# Reading the interface of a minibinder against a RelE/StbE toxin

The starting design is a helical minibinder of 86 residues that lays its first and third helices against a bacterial mRNA interferase toxin of the RelE/StbE family, from a type II toxin-antitoxin system. Every structure and outcome here is a computed prediction, not a laboratory measurement.

Target sequence: MIKISWDQGFKRVYRKKVKNDDELKSRFWGAVEMFAKDPFQSRLRTHKLTGKLDGLWAFSVSYDCRVIFKFLSKKEILLIDIGGHDEVY

Starting binder sequence: SKREAMAALIALGDLVFDTEYELSKAAQRAAAELGGEEVNEEEDPDEAEERLPPPAQAVVSSVEERLYSRINSTLEHVAEVERLEQ

Backbone model:
Amino acid sequence: MIKISWDQGFKRVYRKKVKNDDELKSRFWGAVEMFAKDPFQSRLRTHKLTGKLDGLWAFSVSYDCRVIFKFLSKKEILLIDIGGHDEVY
Amino acid sequence: SKREAMAALIALGDLVFDTEYELSKAAQRAAAELGGEEVNEEEDPDEAEERLPPPAQAVVSSVEERLYSRINSTLEHVAEVERLEQ
Repeated sequence: MIKISWDQGFKRVYRKKVKNDDELKSRFWGAVEMFAKDPFQSRLRTHKLTGKLDGLWAFSVSYDCRVIFKFLSKKEILLIDIGGHDEVY
Repeated sequence: SKREAMAALIALGDLVFDTEYELSKAAQRAAAELGGEEVNEEEDPDEAEERLPPPAQAVVSSVEERLYSRINSTLEHVAEVERLEQ
């Protein structure tokens, strides 16, 4: 399984946007559990980013919400940001 | 069940993030008390933690690492529950 590590910036965003939104929180933890088992499941739409975010990756939590992350190793990632398209770019 | 295991994971996540927040605030208060400074309660504890002396920052980071490793262990537990229900 993939090991999940948490960036300080992600912790701040989680407390401000996710913690008090029960639906988003449930979707987030569901997506993280799916990712940890198999990061490239089709539902997650996991993909490498380009341009300003080159070297980073994203997976989907919901229709308009995604998590930005990077690989620390083949089996470990660092969660960086969460939000909609306008909020994470 | 998987539903119950996911609920436990979500509850653990809340506990971990709340505990980390309170740990950072407690460390900030202790440092301010020794220095005779007033604690800025409006400051983001994560930013205040970054200003702690390196030995204190290392202690806080060690406790936080243990808290987050519990999340990873719980993710493994959720996967095992799902496997057993199949």

At the center, the binder's Met6, Leu9, Ile10, Phe17, Tyr68 and Ile71 gather around the target's Trp6 and Trp29. Nearby, the binder's acidic Asp14, Asp18, Glu20, Asp44 and Asp46 pair with target lysines and arginines. Each variant is compared with the baseline, the best design up to that point, and all substitutions are in the binder.

## Helix 1 and positions away from the target

Is the binder predicted to bind better with glutamate 20 changed to aspartate? No, worse. Glu20, in helix 1, lies against the target's Lys11 and forms a salt bridge with it, whereas Asp20 only grazes that lysine. The charge is unchanged, so the missing methylene group and the packing it supplies probably account for the loss.

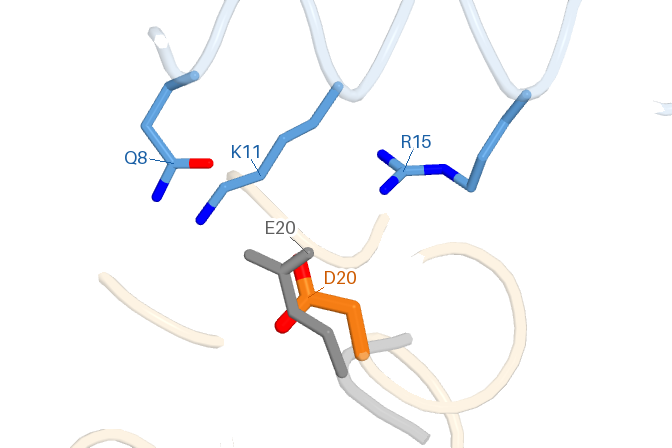
Glutamate 20 to aspartate, with the old side chain in gray, the new one in orange and the target's Gln8, Lys11 and Arg15 in blue. In every panel, a dashed line is a polar contact in that particular model; the text follows the consensus of the predictions, so the two can differ.

How should the leucine 34 to glutamate variant rank in predicted binding? Level with the baseline. Neither side chain at this helix 1 position keeps any contact with the target, which may be why the added charge matters so little. The starting design remains the baseline.

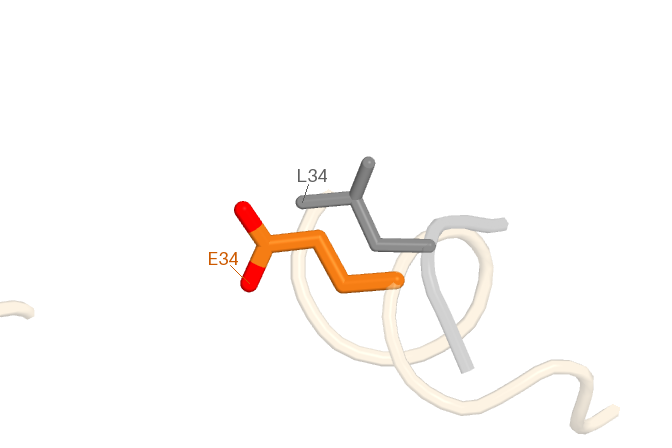
Leucine 34 to glutamate, with no target residue near enough to draw.

If we change glycine 35 to alanine and threonine 74 to serine, do we lose predicted affinity? No, we gain it, and both substitutions are carried forward. Neither position, in helices 1 and 3 respectively, engages the target steadily before or after, so the contacts do not explain the gain. Alanine generally suits a helix better than glycine, but neither substitution can be credited alone.

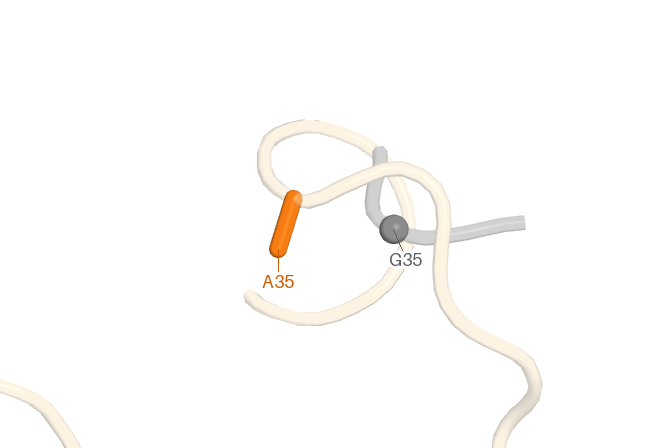
Glycine 35 to alanine, with no target residue within drawing distance.

## The aromatic center and the neighboring strand

Is the leucine 9 to arginine variant predicted to be the better binder? No, it is predicted to be far worse. Leu9, in helix 1, rests on the target's Trp29, and arginine gives up that contact for a salt bridge with the target's Glu33. An ion pair appears to be poor compensation for nonpolar cover on the tryptophan ring.

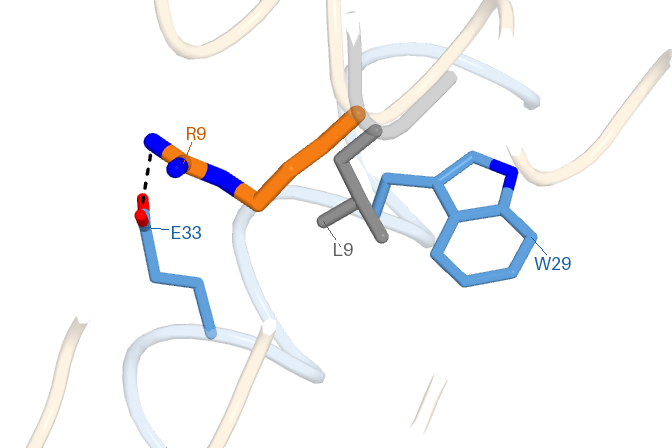
Leucine 9 to arginine, beside the target's Trp29 and Glu33.

Does changing asparagine 72 to tryptophan compromise recognition of the target? No, predicted recognition is essentially unaffected. From helix 3, Asn72 meets the target's strand at Lys3 and Ile4 and hydrogen bonds to the Ile4 backbone, while Trp72 merely brushes the target's Met1. New contacts elsewhere, including binder Val16 with target Trp6, may offset the loss. The baseline keeps asparagine.

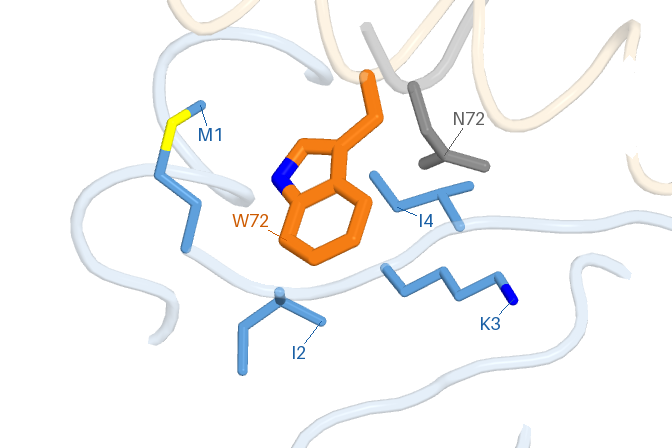
Asparagine 72 to tryptophan, with the target's Met1, Ile2, Lys3 and Ile4.

Is binding expected to improve on changing phenylalanine 17 to tryptophan? No, it is expected to worsen. Phe17 projects from helix 1 among the target's Trp6, Lys11, Tyr14 and Trp29, and tryptophan retains only Trp6 and Tyr14. The larger ring reaches less of the site, suggesting that shape counts for more here than size.

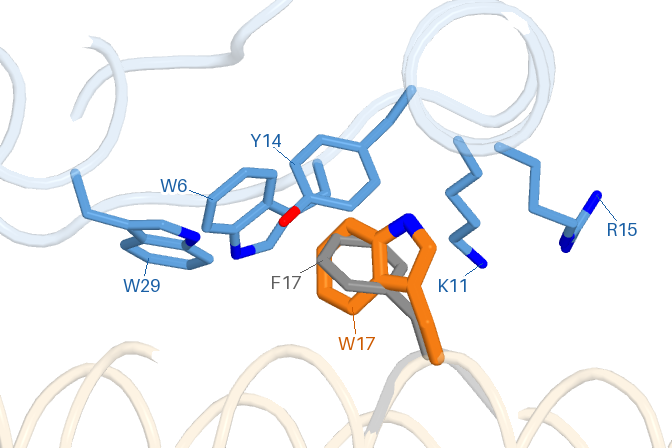
Phenylalanine 17 to tryptophan, among the target's Trp6, Lys11, Tyr14, Arg15 and Trp29.

Where does the tyrosine 68 to alanine variant rank in modelled binding? Above the baseline, which it replaces. Tyr68, in helix 3, touches the target's Trp6 and Lys11, and alanine keeps only Trp6. Meanwhile, binder Val16 reaches that same tryptophan and binder Asp14 gains a hydrogen bond to target Tyr14. Removing the bulky ring may let helix 1 settle more snugly.

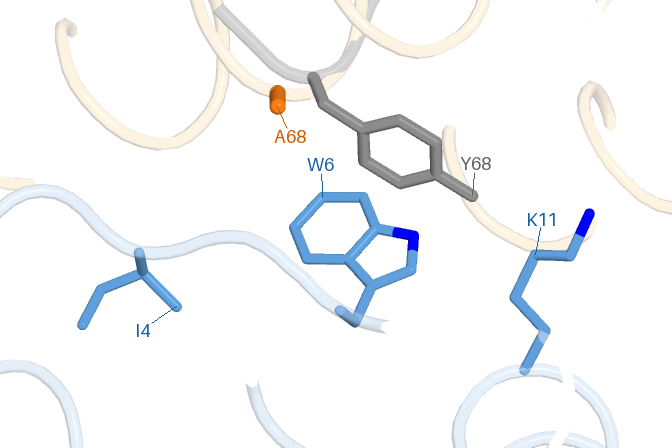
Tyrosine 68 to alanine, near the target's Ile4, Trp6 and Lys11.

If we change glutamate 20 to aspartate on this new baseline, do we lose affinity? Yes, predicted affinity falls sharply. Glu20 now lies against the target's Trp6 and Lys11 and hydrogen bonds to the tryptophan. The aspartate variant cannot be placed reliably on the target, so its contacts are unknown. Plausibly, packing from position 20 matters more once the binder's Tyr68 is gone.

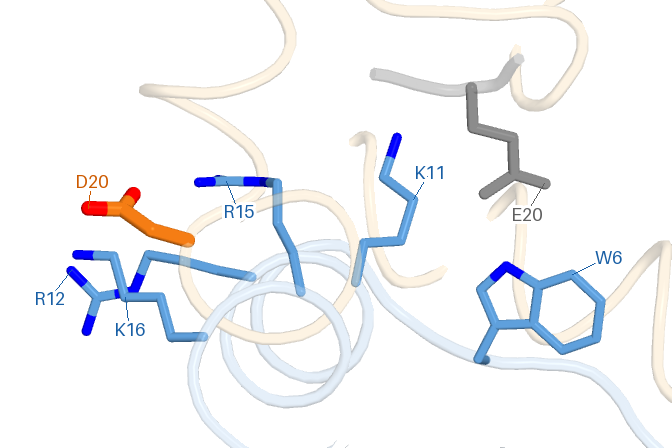
Glutamate 20 to aspartate, overlaid on the baseline's pose, with the target's Trp6, Lys11, Arg12, Arg15 and Lys16.

## The acidic loop and the start of helix 3

Is the alanine 56 to leucine variant predicted to bind more strongly? Yes, and it becomes the baseline. Neither residue at this helix 3 position has a lasting target contact. Elsewhere, binder Glu20 regains its salt bridge with target Lys11, and binder Glu64 hydrogen bonds to target Gln8, although some packing is lost. The benefit is presumably indirect, perhaps through the binder's own fold.

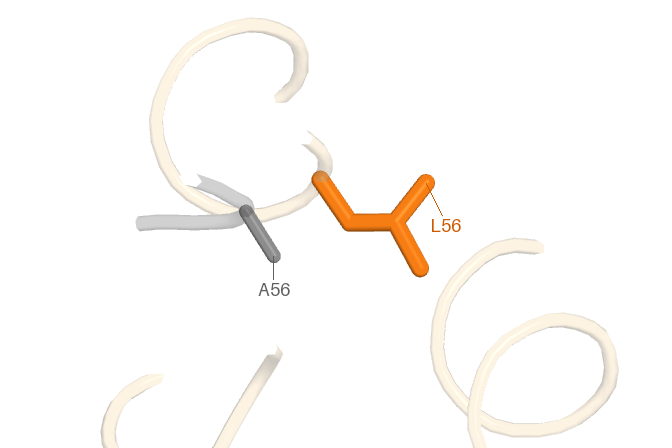
Alanine 56 to leucine, with no target residue close enough to show.

Do the substitutions aspartate 44 to glutamate and glutamate 47 to valine together compromise recognition? No, computed recognition is about the same. In the loop, Glu44 stays against the target's Arg12 but lacks the aspartate's salt bridge to target Arg15. In helix 2, Val47 loses the glutamate's faint contact with that same Arg12. These peripheral contacts seem to contribute little, and neither substitution is kept.

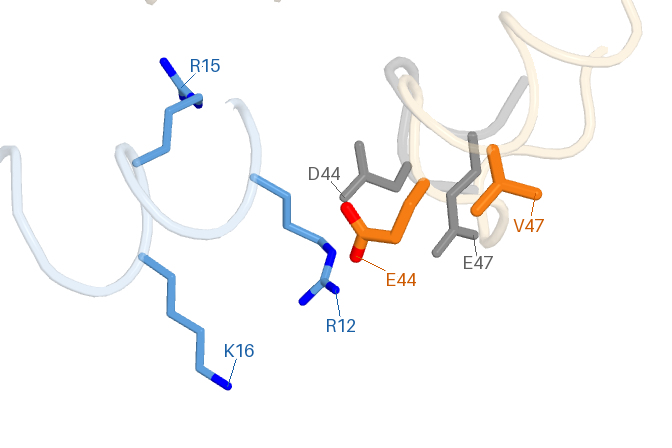
Aspartate 44 to glutamate and glutamate 47 to valine, with the target's Arg12, Arg15 and Lys16.

## Along the target helix from Lys25 to Glu33

Does the modelled binder hold the target better with aspartate 14 changed to tryptophan? No, far worse. Asp14, in helix 1, hydrogen bonds to the target's Tyr14 and sits in a salt bridge against its Lys25. Tryptophan abandons both and leans on the target's Lys19 instead. A small carboxylate apparently suits the neighboring hydroxyl and positive charge as a large neutral ring cannot.

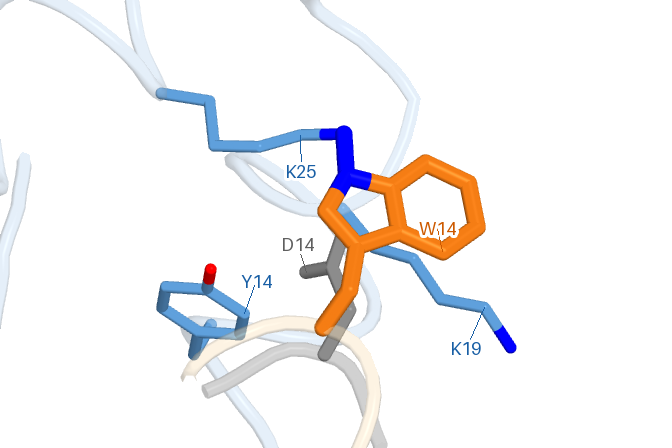
Aspartate 14 to tryptophan, with the target's Tyr14, Lys19 and Lys25.

How should the isoleucine 10 to leucine variant be ranked for predicted binding? Below the baseline. Both isomers reach from helix 1 to the target's Trp29, but leucine trades contact with target Lys25 for Ser26. Since size and hydrophobicity hardly change, the position of the branch is the likely cause.

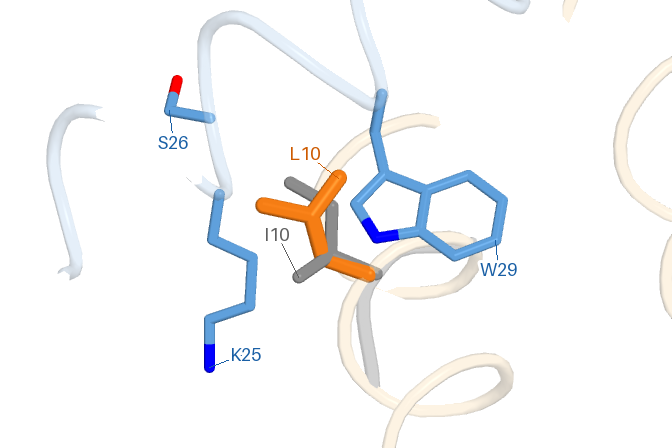
Isoleucine 10 to leucine, beside the target's Lys25, Ser26 and Trp29.

If we shorten leucine 75 to valine, do we lose affinity? No, predicted affinity is kept. Leu75, in helix 3, touches the target's Val32 and Glu33, while valine reaches only Glu33. The Val32 contact therefore looks dispensable, though with nothing gained the baseline retains leucine.

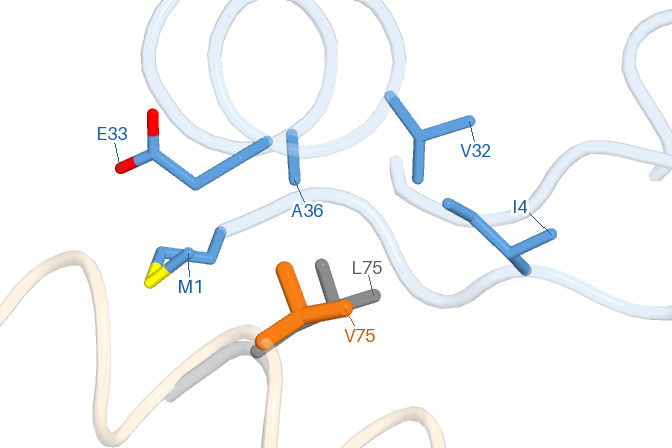
Leucine 75 to valine, with the target's Met1, Ile4, Val32, Glu33 and Ala36.

## Around the target's basic helix

Is the glutamate 64 to glutamine variant predicted to be the better binder? No, it is predicted to be comparable. Acid and amide both hydrogen bond from helix 3 to the target's Gln8, suggesting that this contact does not need a charge.

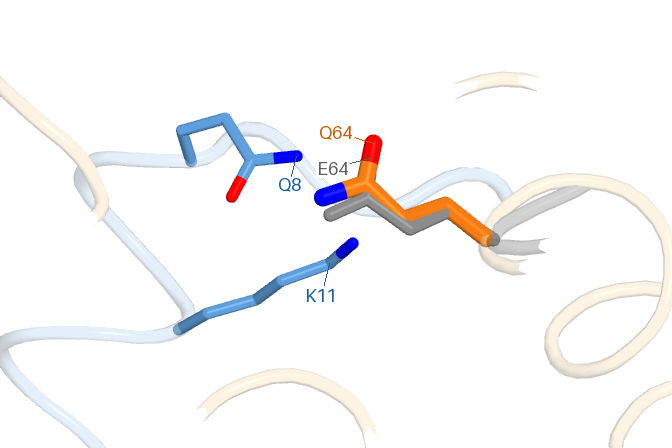
Glutamate 64 to glutamine, near the target's Gln8 and Lys11.

Does changing glutamate 64 to aspartate compromise recognition? No, modelled recognition holds steady. The shorter acid exchanges the hydrogen bond to target Gln8 for a salt bridge with target Lys11. Several polar arrangements seem to serve about equally well, and Glu64 stays.

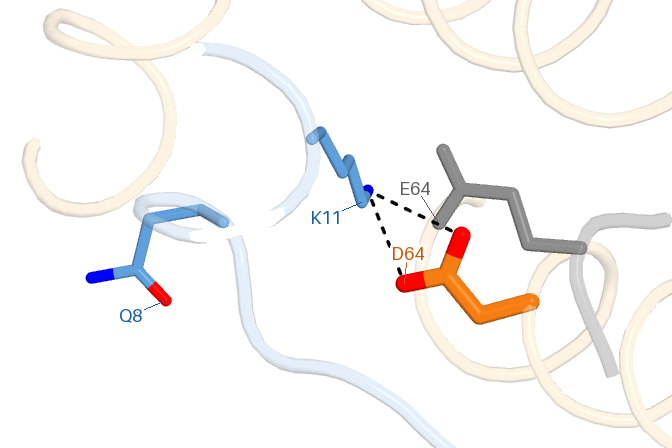
Glutamate 64 to aspartate, near the target's Gln8 and Lys11.

Is binding predicted to be better with aspartate 44 changed to glutamine? No, about the same. The loop aspartate touches the target's Arg12 and pairs with its Arg15, whereas glutamine offers just a hydrogen bond to Arg15. As with the earlier loop variant, salt bridges to this arginine appear optional. The baseline is unchanged.

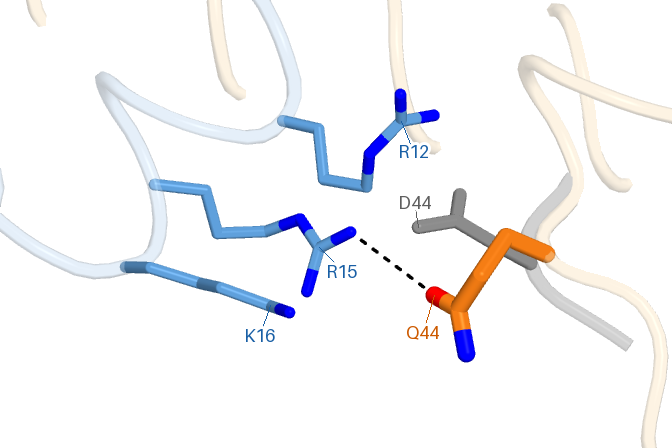
Aspartate 44 to glutamine, with the target's Arg12, Arg15 and Lys16.

Where should the glutamate 20 to leucine variant rank in computed binding? Above the baseline, so leucine is carried forward. It gives up the salt bridge to the target's Lys11 but still lies against that residue and also covers target Trp6. Nearby, binder Phe17 picks up the target's Phe10 and Trp29. Nonpolar surface thus seems more valuable than charge at position 20, which would also explain both aspartate results.

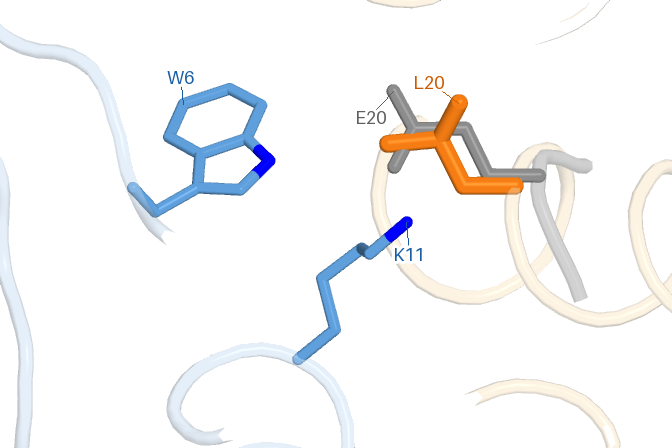
Glutamate 20 to leucine, beside the target's Trp6 and Lys11.

If we change glycine 13 to glutamate, is affinity lost? Yes, predicted affinity drops steeply. Gly13, in helix 1, only skims the target's Tyr14 and Trp29. Glutamate hydrogen bonds to that tyrosine and presses on the tryptophan, but binder Asp14 loses its own bond to the tyrosine, and binder Phe17 parts from target Phe10. The likely cost is crowding a charged group into a tight aromatic space.

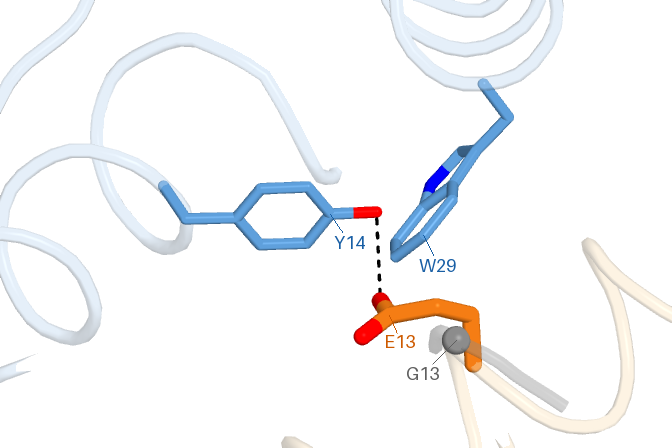
Glycine 13 to glutamate, with the target's Tyr14 and Trp29.

Is the aspartate 18 to alanine variant predicted to be the stronger binder? No, the two are predicted to be comparable. Asp18, in helix 1, forms a salt bridge with Lys19 in a target loop, and alanine makes no persistent contact. Ion pairs open to water often add little, which may be the case here. The baseline keeps aspartate.

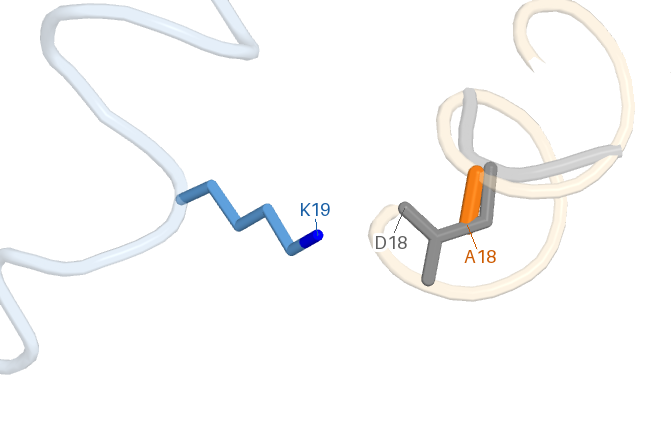
Aspartate 18 to alanine, near the target's Lys19.

## The interface as a whole

The best design overall combines glycine 35 to alanine, threonine 74 to serine, tyrosine 68 to alanine, alanine 56 to leucine and glutamate 20 to leucine. It is predicted to bind far better than the starting design, and its interface is modelled with confidence.

Final binder sequence: SKREAMAALIALGDLVFDTLYELSKAAQRAAAELAGEEVNEEEDPDEAEERLPPPLQAVVSSVEERLASRINSSLEHVAEVERLEQ

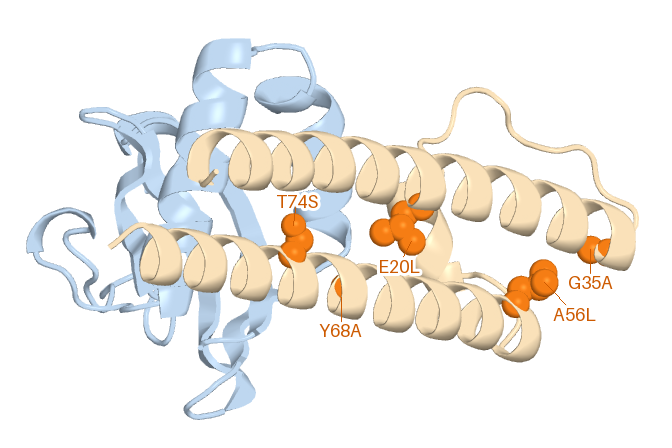
The whole final complex, with the target in pale blue, the binder in pale orange and the side chains that differ from the start as orange spheres.

The predictions favor a binder that covers the target's Trp6 and Trp29 with closely fitting nonpolar side chains. Helix 1 carries much of this, with leucine at 9, isoleucine at 10, phenylalanine at 17 and leucine at 20. Small residues are preferred alongside them, glycine at 13 and alanine at 68. The polar residue with the strongest support is the binder's Asp14, facing the target's Tyr14 and Lys25, although it is compared only with tryptophan.

Binder positions 18, 34, 44, 47, 64, 72 and 75 tolerate the substitutions tried, and positions away from the target can still help, as leucine at 56 does. The changes to avoid, by these predictions, are a long charged side chain at 9 or 13, tryptophan at 14 or 17, leucine at 10 and aspartate at 20. A new salt bridge or hydrogen bond is not favored when it comes at the expense of the fit around the target's aromatic rings.